A tryptophan on a β-strand sits among the residues of this binding site, which also takes in tyrosines, small aliphatic side chains and several acids. The target is the small subunit of nitrite reductase [NAD(P)H] from Gammaproteobacteria, and the binder is a nanobody (VHH). All structures and binding outcomes here come from a predictive model, and none is measured.

Target sequence: MTTTTNKAWRTICKATELVKDSGISALIANSAGEDEQIAIFHIPNSEEKIYAVGNYDPIGQANVLYRGLVGCIDDEPVVSSPLYKQHYSLKTGRCLQEDQTIAVYDIRIENEQVQLFY

Starting nanobody: EVQLVESGGGLVKPGGSLRLSCAASGFTVGSGPDFWFRQAPGKEREFVSAILQLGRTYYADSVKGRFTISRDNAKNSLYLQMNSLRAEDTAVYYCVTQLYRDGRAYNYWGQGTLVTVSS

Predicted structure:
Amino acid sequence: MTTTTNKAWRTICKATELVKDSGISALIANSAGEDEQIAIFHIPNSEEKIYAVGNYDPIGQANVLYRGLVGCIDDEPVVSSPLYKQHYSLKTGRCLQEDQTIAVYDIRIENEQVQLFY
Amino acid sequence: EVQLVESGGGLVKPGGSLRLSCAASGFTVGSGPDFWFRQAPGKEREFVSAILQLGRTYYADSVKGRFTISRDNAKNSLYLQMNSLRAEDTAVYYCVTQLYRDGRAYNYWGQGTLVTVSS
């Protein structure tokens, strides 16, 4: 078995497509060649400013996290699931209320491009 | 088969230090995020620390400045250096990795290693 892709910084969209304090969704092909939906959040008042997580809510069992409410709990940026109000850390992907996690990704803005490492 | 085996737990006095190790097999440490979690008796599992693919680290507020997560790719291992230990750090500590299957992220857990901080 061989890994078919090397991880690299890849452009997802222009920075102008981000929505302040809100999420957008994107589709990527992960390292196993499977399609994966991600959610990208732009939170200018936060330490990292931009965050990328999996769009799948494991508690709600649907790809909906990009529509979640962005907030801050104890200086930690979170997204609240639109289905059940669980809070997921945008830094680590952990659920603050239950023993669940969502995927987290390295993301950056470089030369006005939103880039994801995958 | 994915396996995670923690070691390095034990009894330590308050203010002491321990270094936990996690030997991984069946996957490569650092191919995705890796974590430490802990569970004290009668409590829910609690996030301790994360290290992402490119080395960015995160810590629970209760351990910031005292604990350091690291990895050694050559040994396929994850570590948690725990300094200035307190009684409330007493717990079973779990090494956790996130892997993708069927377009979803799944956490895989080790069996845990007990840390007891007692005067």

Numbering runs sequentially along each chain and follows no antibody scheme. Each variant is built on, and compared with, the best design so far, called the reference.

P33V, in CDR1, is predicted to be strongly beneficial. The binder's Pro33 only grazes target Val104, while valine lightly touches both Val104 and Thr92. Elsewhere, binder Gln53 moves its hydrogen bond from target Lys7 to the Val104 backbone, binder Ala105 settles against target Thr101, and binder Asn107 bonds to target Asp99. The binder's Ser31 loses its bond to Lys7, and its Arg45 loses a salt bridge with Asp99. Valine's own contacts seem too slight for so large a gain, so releasing proline's backbone constraint may let the loops seat better. This variant becomes the reference.

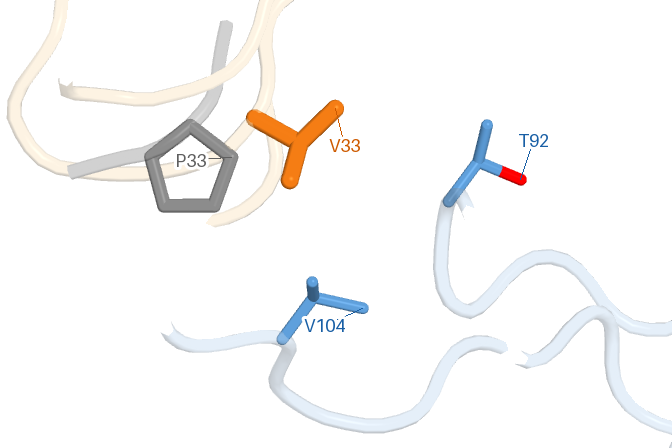
P33V, with the old side chain in gray, the new one in orange, and target Thr92 and Val104 in blue. Each close-up shows one of several predicted models, with close polar atoms joined by dashes; the text goes by what most predictions agree on, which may be fewer bonds.

G103A, in CDR3, is predicted to be neutral. The glycine brushes target Glu36, and the alanine makes no lasting contact with the target. The added methyl appears to be tolerated without contributing anything, and the reference keeps its glycine.

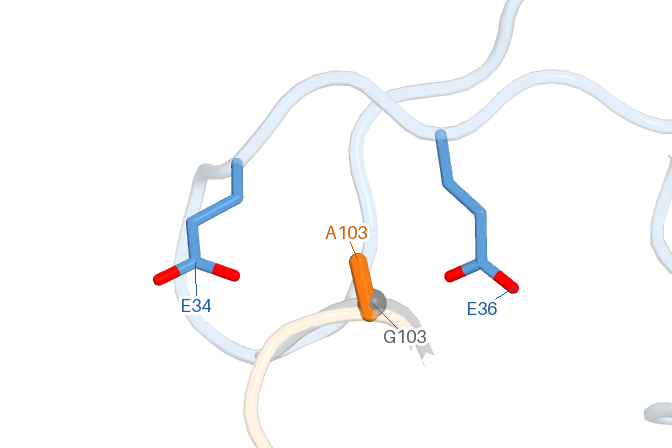
G103A with target Glu34 and Glu36.

With Q98Y in CDR3, the modelled interface deteriorates sharply. Binder Gln98 lies against target Thr101 and hydrogen-bonds both to it and to the backbone of Ile102. Tyrosine instead bonds to target Glu36 and rests on target Ile102 and Ala103, and the nanobody shifts. Binder Phe35 and Phe37 now reach Thr101, but binder Gln53, Tyr100 and Ala105 each give up a contact. The ring is probably too bulky for the space glutamine occupies, so Gln98 stays.

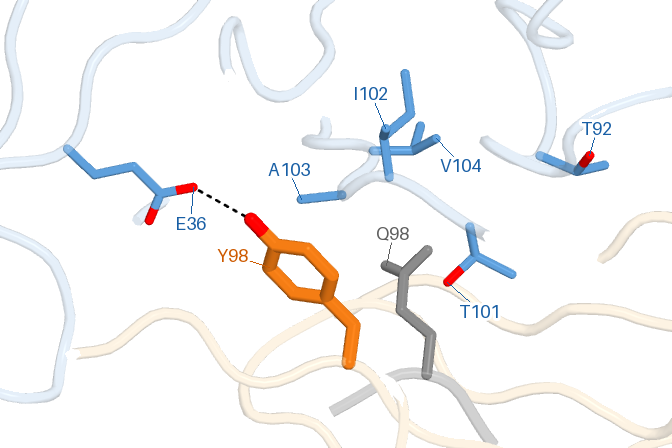
Q98Y with target Glu36, Thr92 and the stretch from Thr101 to Val104.

Y58P, in CDR2, makes predicted binding far weaker. Binder Tyr58 hydrogen-bonds to target Glu48 and lies against Glu48, Lys91 and Thr92. With proline, the nanobody cannot be placed reliably, so there are no new contacts to interpret. Proline lacks the aromatic ring, the hydroxyl and the backbone NH, and the damage could come from lost contacts, a distorted backbone or both. The replacement is dropped.

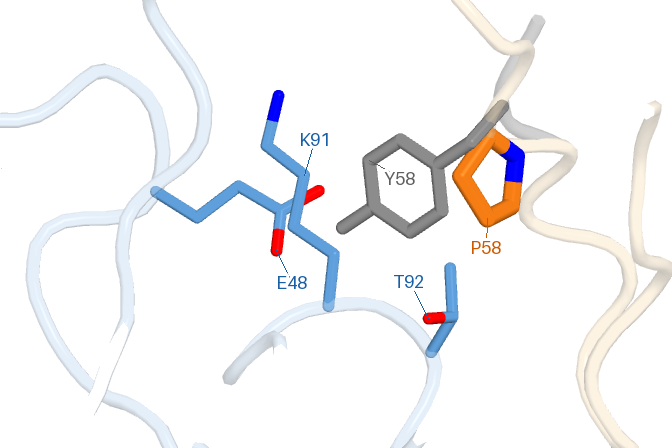
Y58P with target Glu48, Lys91 and Thr92.

The CDR1 replacement S31Y leaves predicted binding about the same. Binder Ser31 just reaches target Lys7, whereas Tyr31 bonds to it through the backbone, an interaction that needs no ring. Binder Val33 closes on target Val104, but binder Gln98 loses its bond to the target's Ile102 backbone and binder Ala105 leaves target Thr101. These changes appear to cancel, and serine is retained.

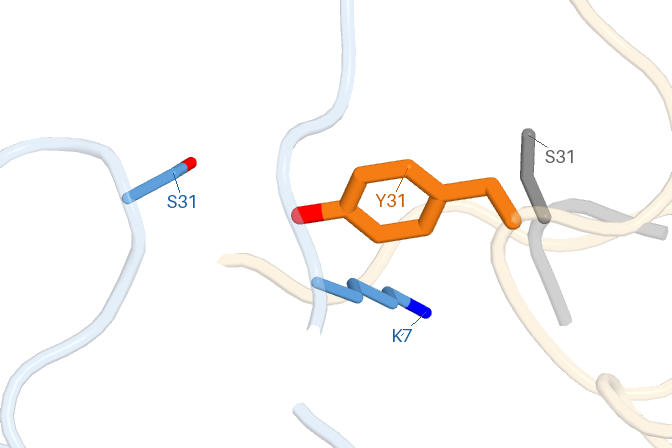
S31Y on the binder, with Lys7 and Ser31 of the target.

The modelled interface improves with N107P, in CDR3. Binder Asn107 hydrogen-bonds to target Asp99 and sits against Thr101, while proline only skims Thr101. The gains lie elsewhere: binder Arg45 recovers its salt bridge with Asp99, binder Phe35 meets Thr101, and binder Val33 rests on target Val104. They come with losses, including the hydrogen bonds from binder Trp109 to Asp99 and from binder Gln98 to the target backbone. Proline may stiffen the end of CDR3 in a shape that suits the surrounding contacts. The reference is now P33V/N107P.

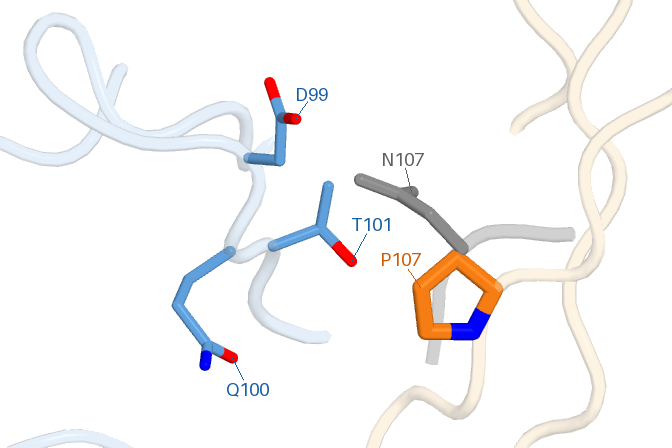
N107P with target Asp99, Gln100 and Thr101.

D102N, also in CDR3, is predicted to be neutral. Binder Asp102 sits near the like charge of target Glu34, and asparagine removes that pairing while making only glancing contact with target Glu34, Asp35 and Glu36. The repulsion may cost little to begin with, as is common where water can screen charges. The reference is unchanged.

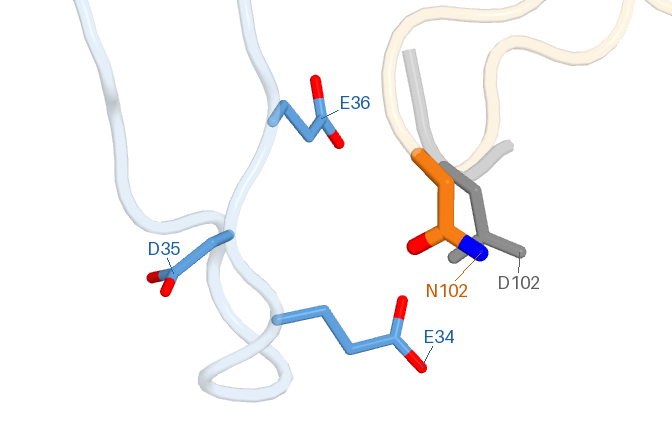
D102N with target Glu34, Asp35 and Glu36.

Predicted binding is much weaker with L54P, in CDR2. Binder Leu54 nestles against target Trp9, Asp106 and Phe117, and its backbone hydrogen-bonds to Asp106. Proline still touches Asp106 and Phe117 but loses both Trp9 and the hydrogen bond, consistent with its shorter reach and missing NH. A new salt bridge from binder Arg56 to Asp106 does not compensate. Leucine stays, and probably suits this spot because it covers the aromatic patch while leaving its backbone free to bond.

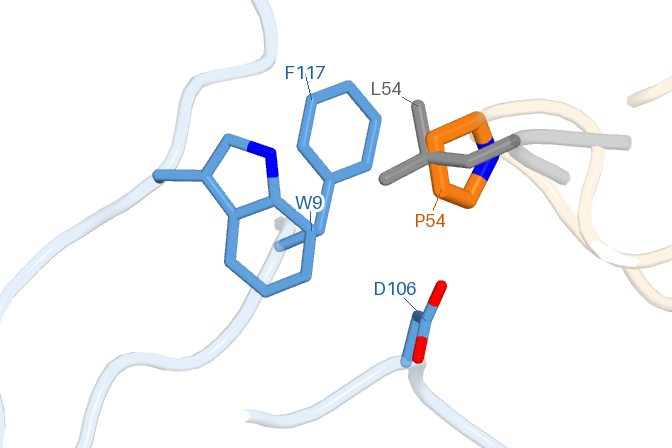
L54P with target Trp9, Asp106 and Phe117.

R104Y, in CDR3, makes no appreciable difference to predicted binding. Arginine and tyrosine both lie against target Tyr56, which suggests that the positive charge is dispensable. Nearby, binder Gln98 regains its bond to the target's Ile102 backbone, while binder Tyr100 loses one to the target's Val104 backbone. The reference keeps Arg104.

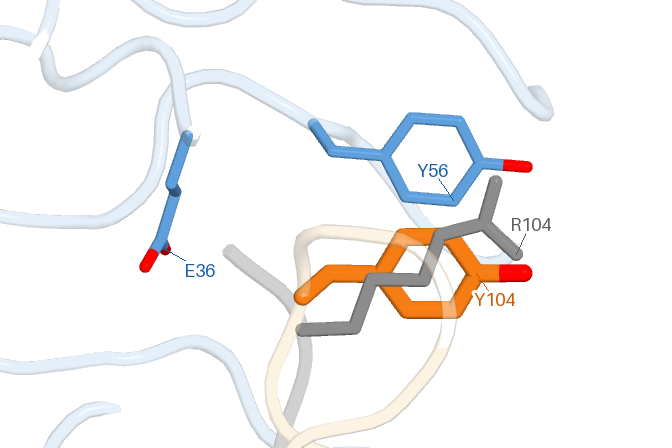
R104Y with target Glu36 and Tyr56.

R104F, at the same position, is predicted to be deleterious. Phenylalanine rests on target Tyr56 as arginine does, and binder Gln98 again picks up its bond to the target backbone, so the contacts do not explain the decline. Arginine and tyrosine both have a polar tip, which might matter if the position is partly exposed to water. The variant is set aside.

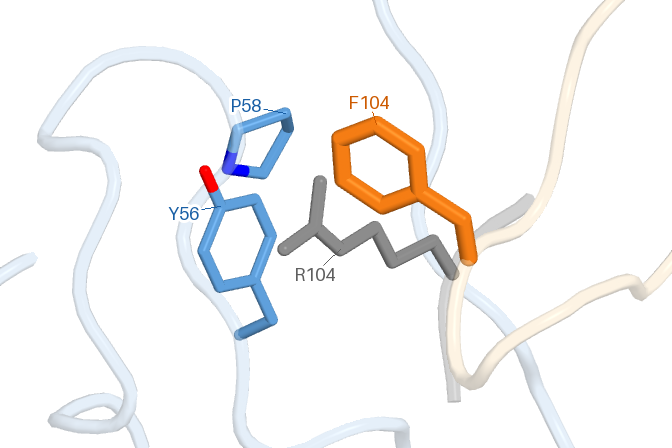
R104F with target Tyr56 and Pro58.

G103A, now made on the P33V/N107P reference, is predicted to be beneficial. Here the glycine loosely borders target Glu36, Gly54, Tyr56, Ala103 and Tyr105. Alanine forms a backbone hydrogen bond to Glu36, and binder Asp102 no longer sits close to target Glu34. Being less flexible than glycine, alanine may hold the turn in a bonding conformation. The same replacement is neutral without N107P, so its value appears to depend on how the rest of CDR3 is arranged. P33V/G103A/N107P becomes the reference.

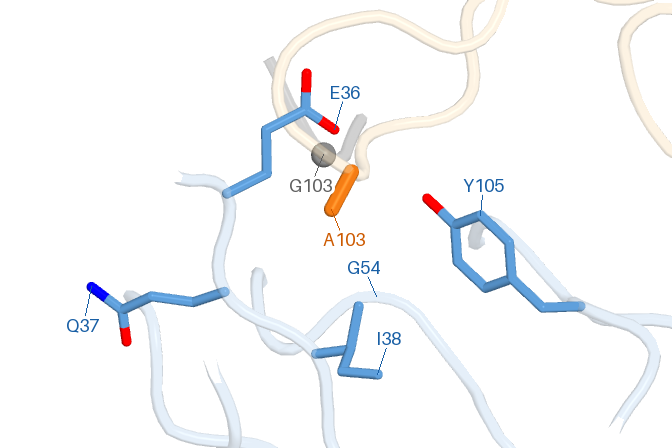
G103A with target Glu36, Gln37, Ile38, Gly54 and Tyr105.

With A105L in CDR3, the modelled interface deteriorates. Binder Ala105 fits against target Ile102 and Ala103, and of these leucine keeps only Ala103. Binder Tyr100 also loses its contact with target Ala103 and its bond to the target's Val104 backbone, although binder Leu52 gains contact with Val104. The larger side chain seems to push CDR3 out of its close fit, so alanine is kept.

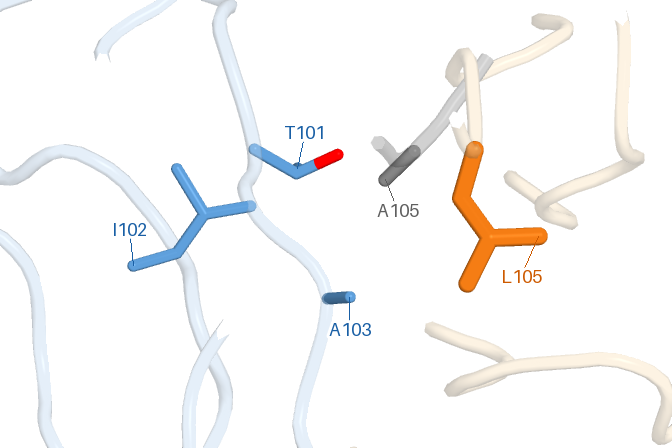
A105L with target Thr101, Ile102 and Ala103.

R56K, in CDR2, is predicted to be neutral. Lysine reproduces both arginine's packing against target Glu48 and its salt bridge with that residue. A long, positively charged side chain appears sufficient, with no special need for a guanidinium group. Arg56 remains in the reference.

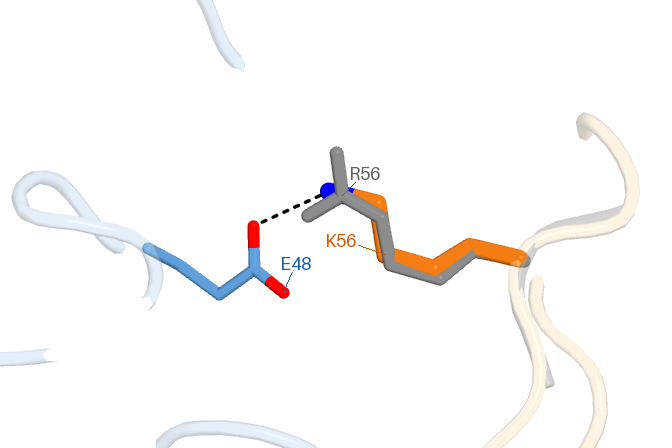
R56K with target Glu48.

A103D, in the binder's CDR3, gives weaker predicted binding. Alanine's backbone bond to target Glu36 disappears, and aspartate instead presses against Glu36 and bonds to the backbone of target Gln37. Binder Asp102 also loses its backbone bond to Glu36, and binder Phe35 comes off target Arg94. Placing an acid beside an acid may hurt, but the disrupted backbone bonding could be enough by itself. The replacement is not kept.

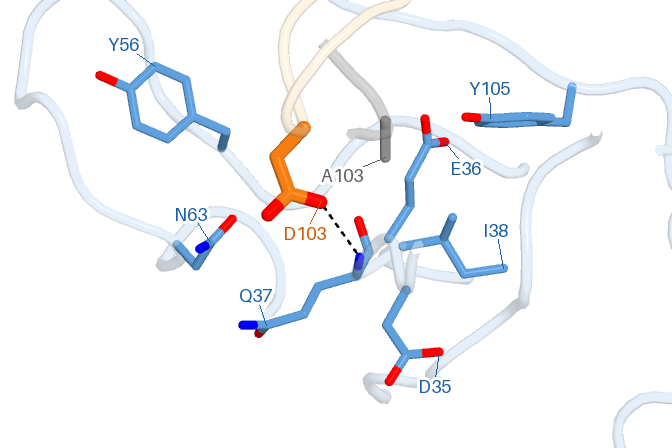
A103D with target Asp35, Glu36, Gln37, Ile38, Tyr56, Asn63 and Tyr105.

A103N is likewise predicted to be deleterious. Asparagine hydrogen-bonds to target Asn63 and the Gln37 backbone, yet binder positions 102 and 103 again lose their backbone bonds to target Glu36, and binder Phe35 again leaves target Arg94. Since an uncharged side chain of similar size causes the same losses, bulk or shape is a likelier cause than charge. The reference keeps alanine.

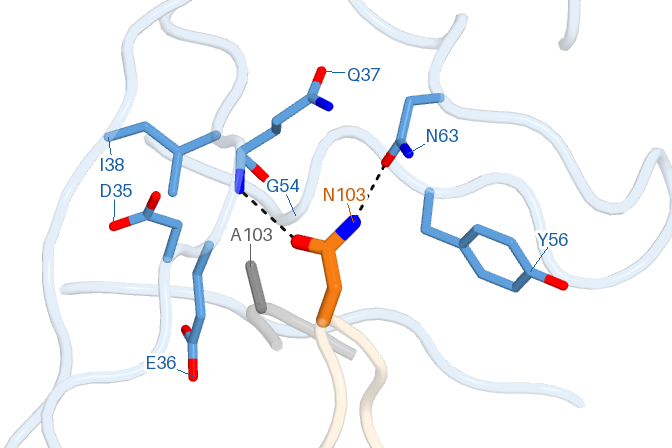
A103N with target Asp35, Glu36, Gln37, Ile38, Gly54, Tyr56 and Asn63.

For A105V, in CDR3, predicted binding is weaker. Like leucine, valine keeps the contact with target Ala103 and loses the one with Ile102. The backbone bonds from binder Asp102 and Ala103 to target Glu36 also vanish. Even this modest increase in size appears to disturb the loop, and the variant is discarded.

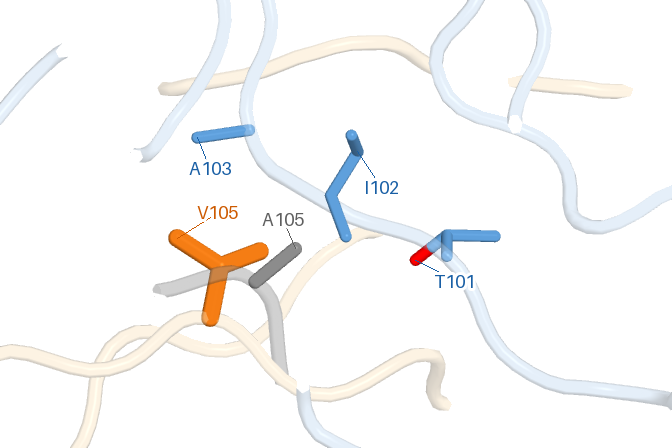
A105V with target Thr101, Ile102 and Ala103.

The best design overall is P33V/G103A/N107P, with a confidently modelled interface and predicted binding far stronger than that of the starting nanobody.

Final sequence: EVQLVESGGGLVKPGGSLRLSCAASGFTVGSGVDFWFRQAPGKEREFVSAILQLGRTYYADSVKGRFTISRDNAKNSLYLQMNSLRAEDTAVYYCVTQLYRDARAYPYWGQGTLVTVSS

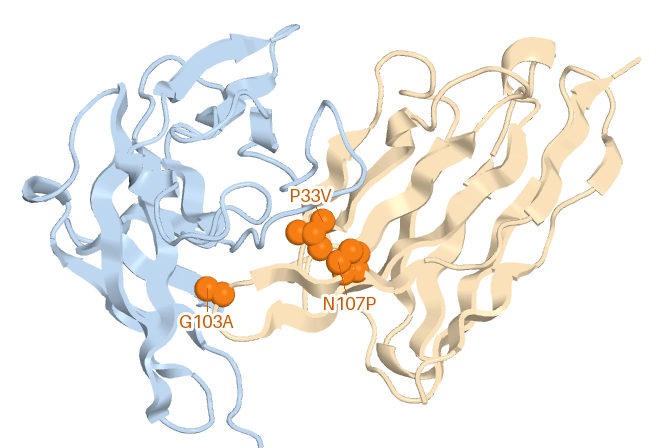
The whole final complex, with the target in pale blue, the binder in pale orange, and the side chains that differ from the start as orange spheres.

Against this target, the predictions favor a CDR2 with leucine at 54, covering target Trp9 and Phe117, and tyrosine at 58, lying on target Lys91 and Thr92 and bonding to Glu48. Proline is very costly at both, though as the only replacement tried it cannot separate side-chain effects from backbone effects. At binder position 56, either arginine or lysine pairs with Glu48. Binder Phe35, Phe47, Arg45 and Tyr100 provide further modelled contacts, but their roles are untested.

In CDR3, the predictions favor a close fit: glutamine over tyrosine at 98, arginine or tyrosine over phenylalanine at 104, and alanine at both 103 and 105. Proline at 107, and valine at 33 in CDR1, seem to help mainly by shaping their loops. The replacements to avoid are those that put proline at the CDR2 contact positions 54 and 58, or add bulk where CDR3 meets target Glu36 and the stretch from Thr101 to Ala103, even when the larger side chain brings new hydrogen bonds.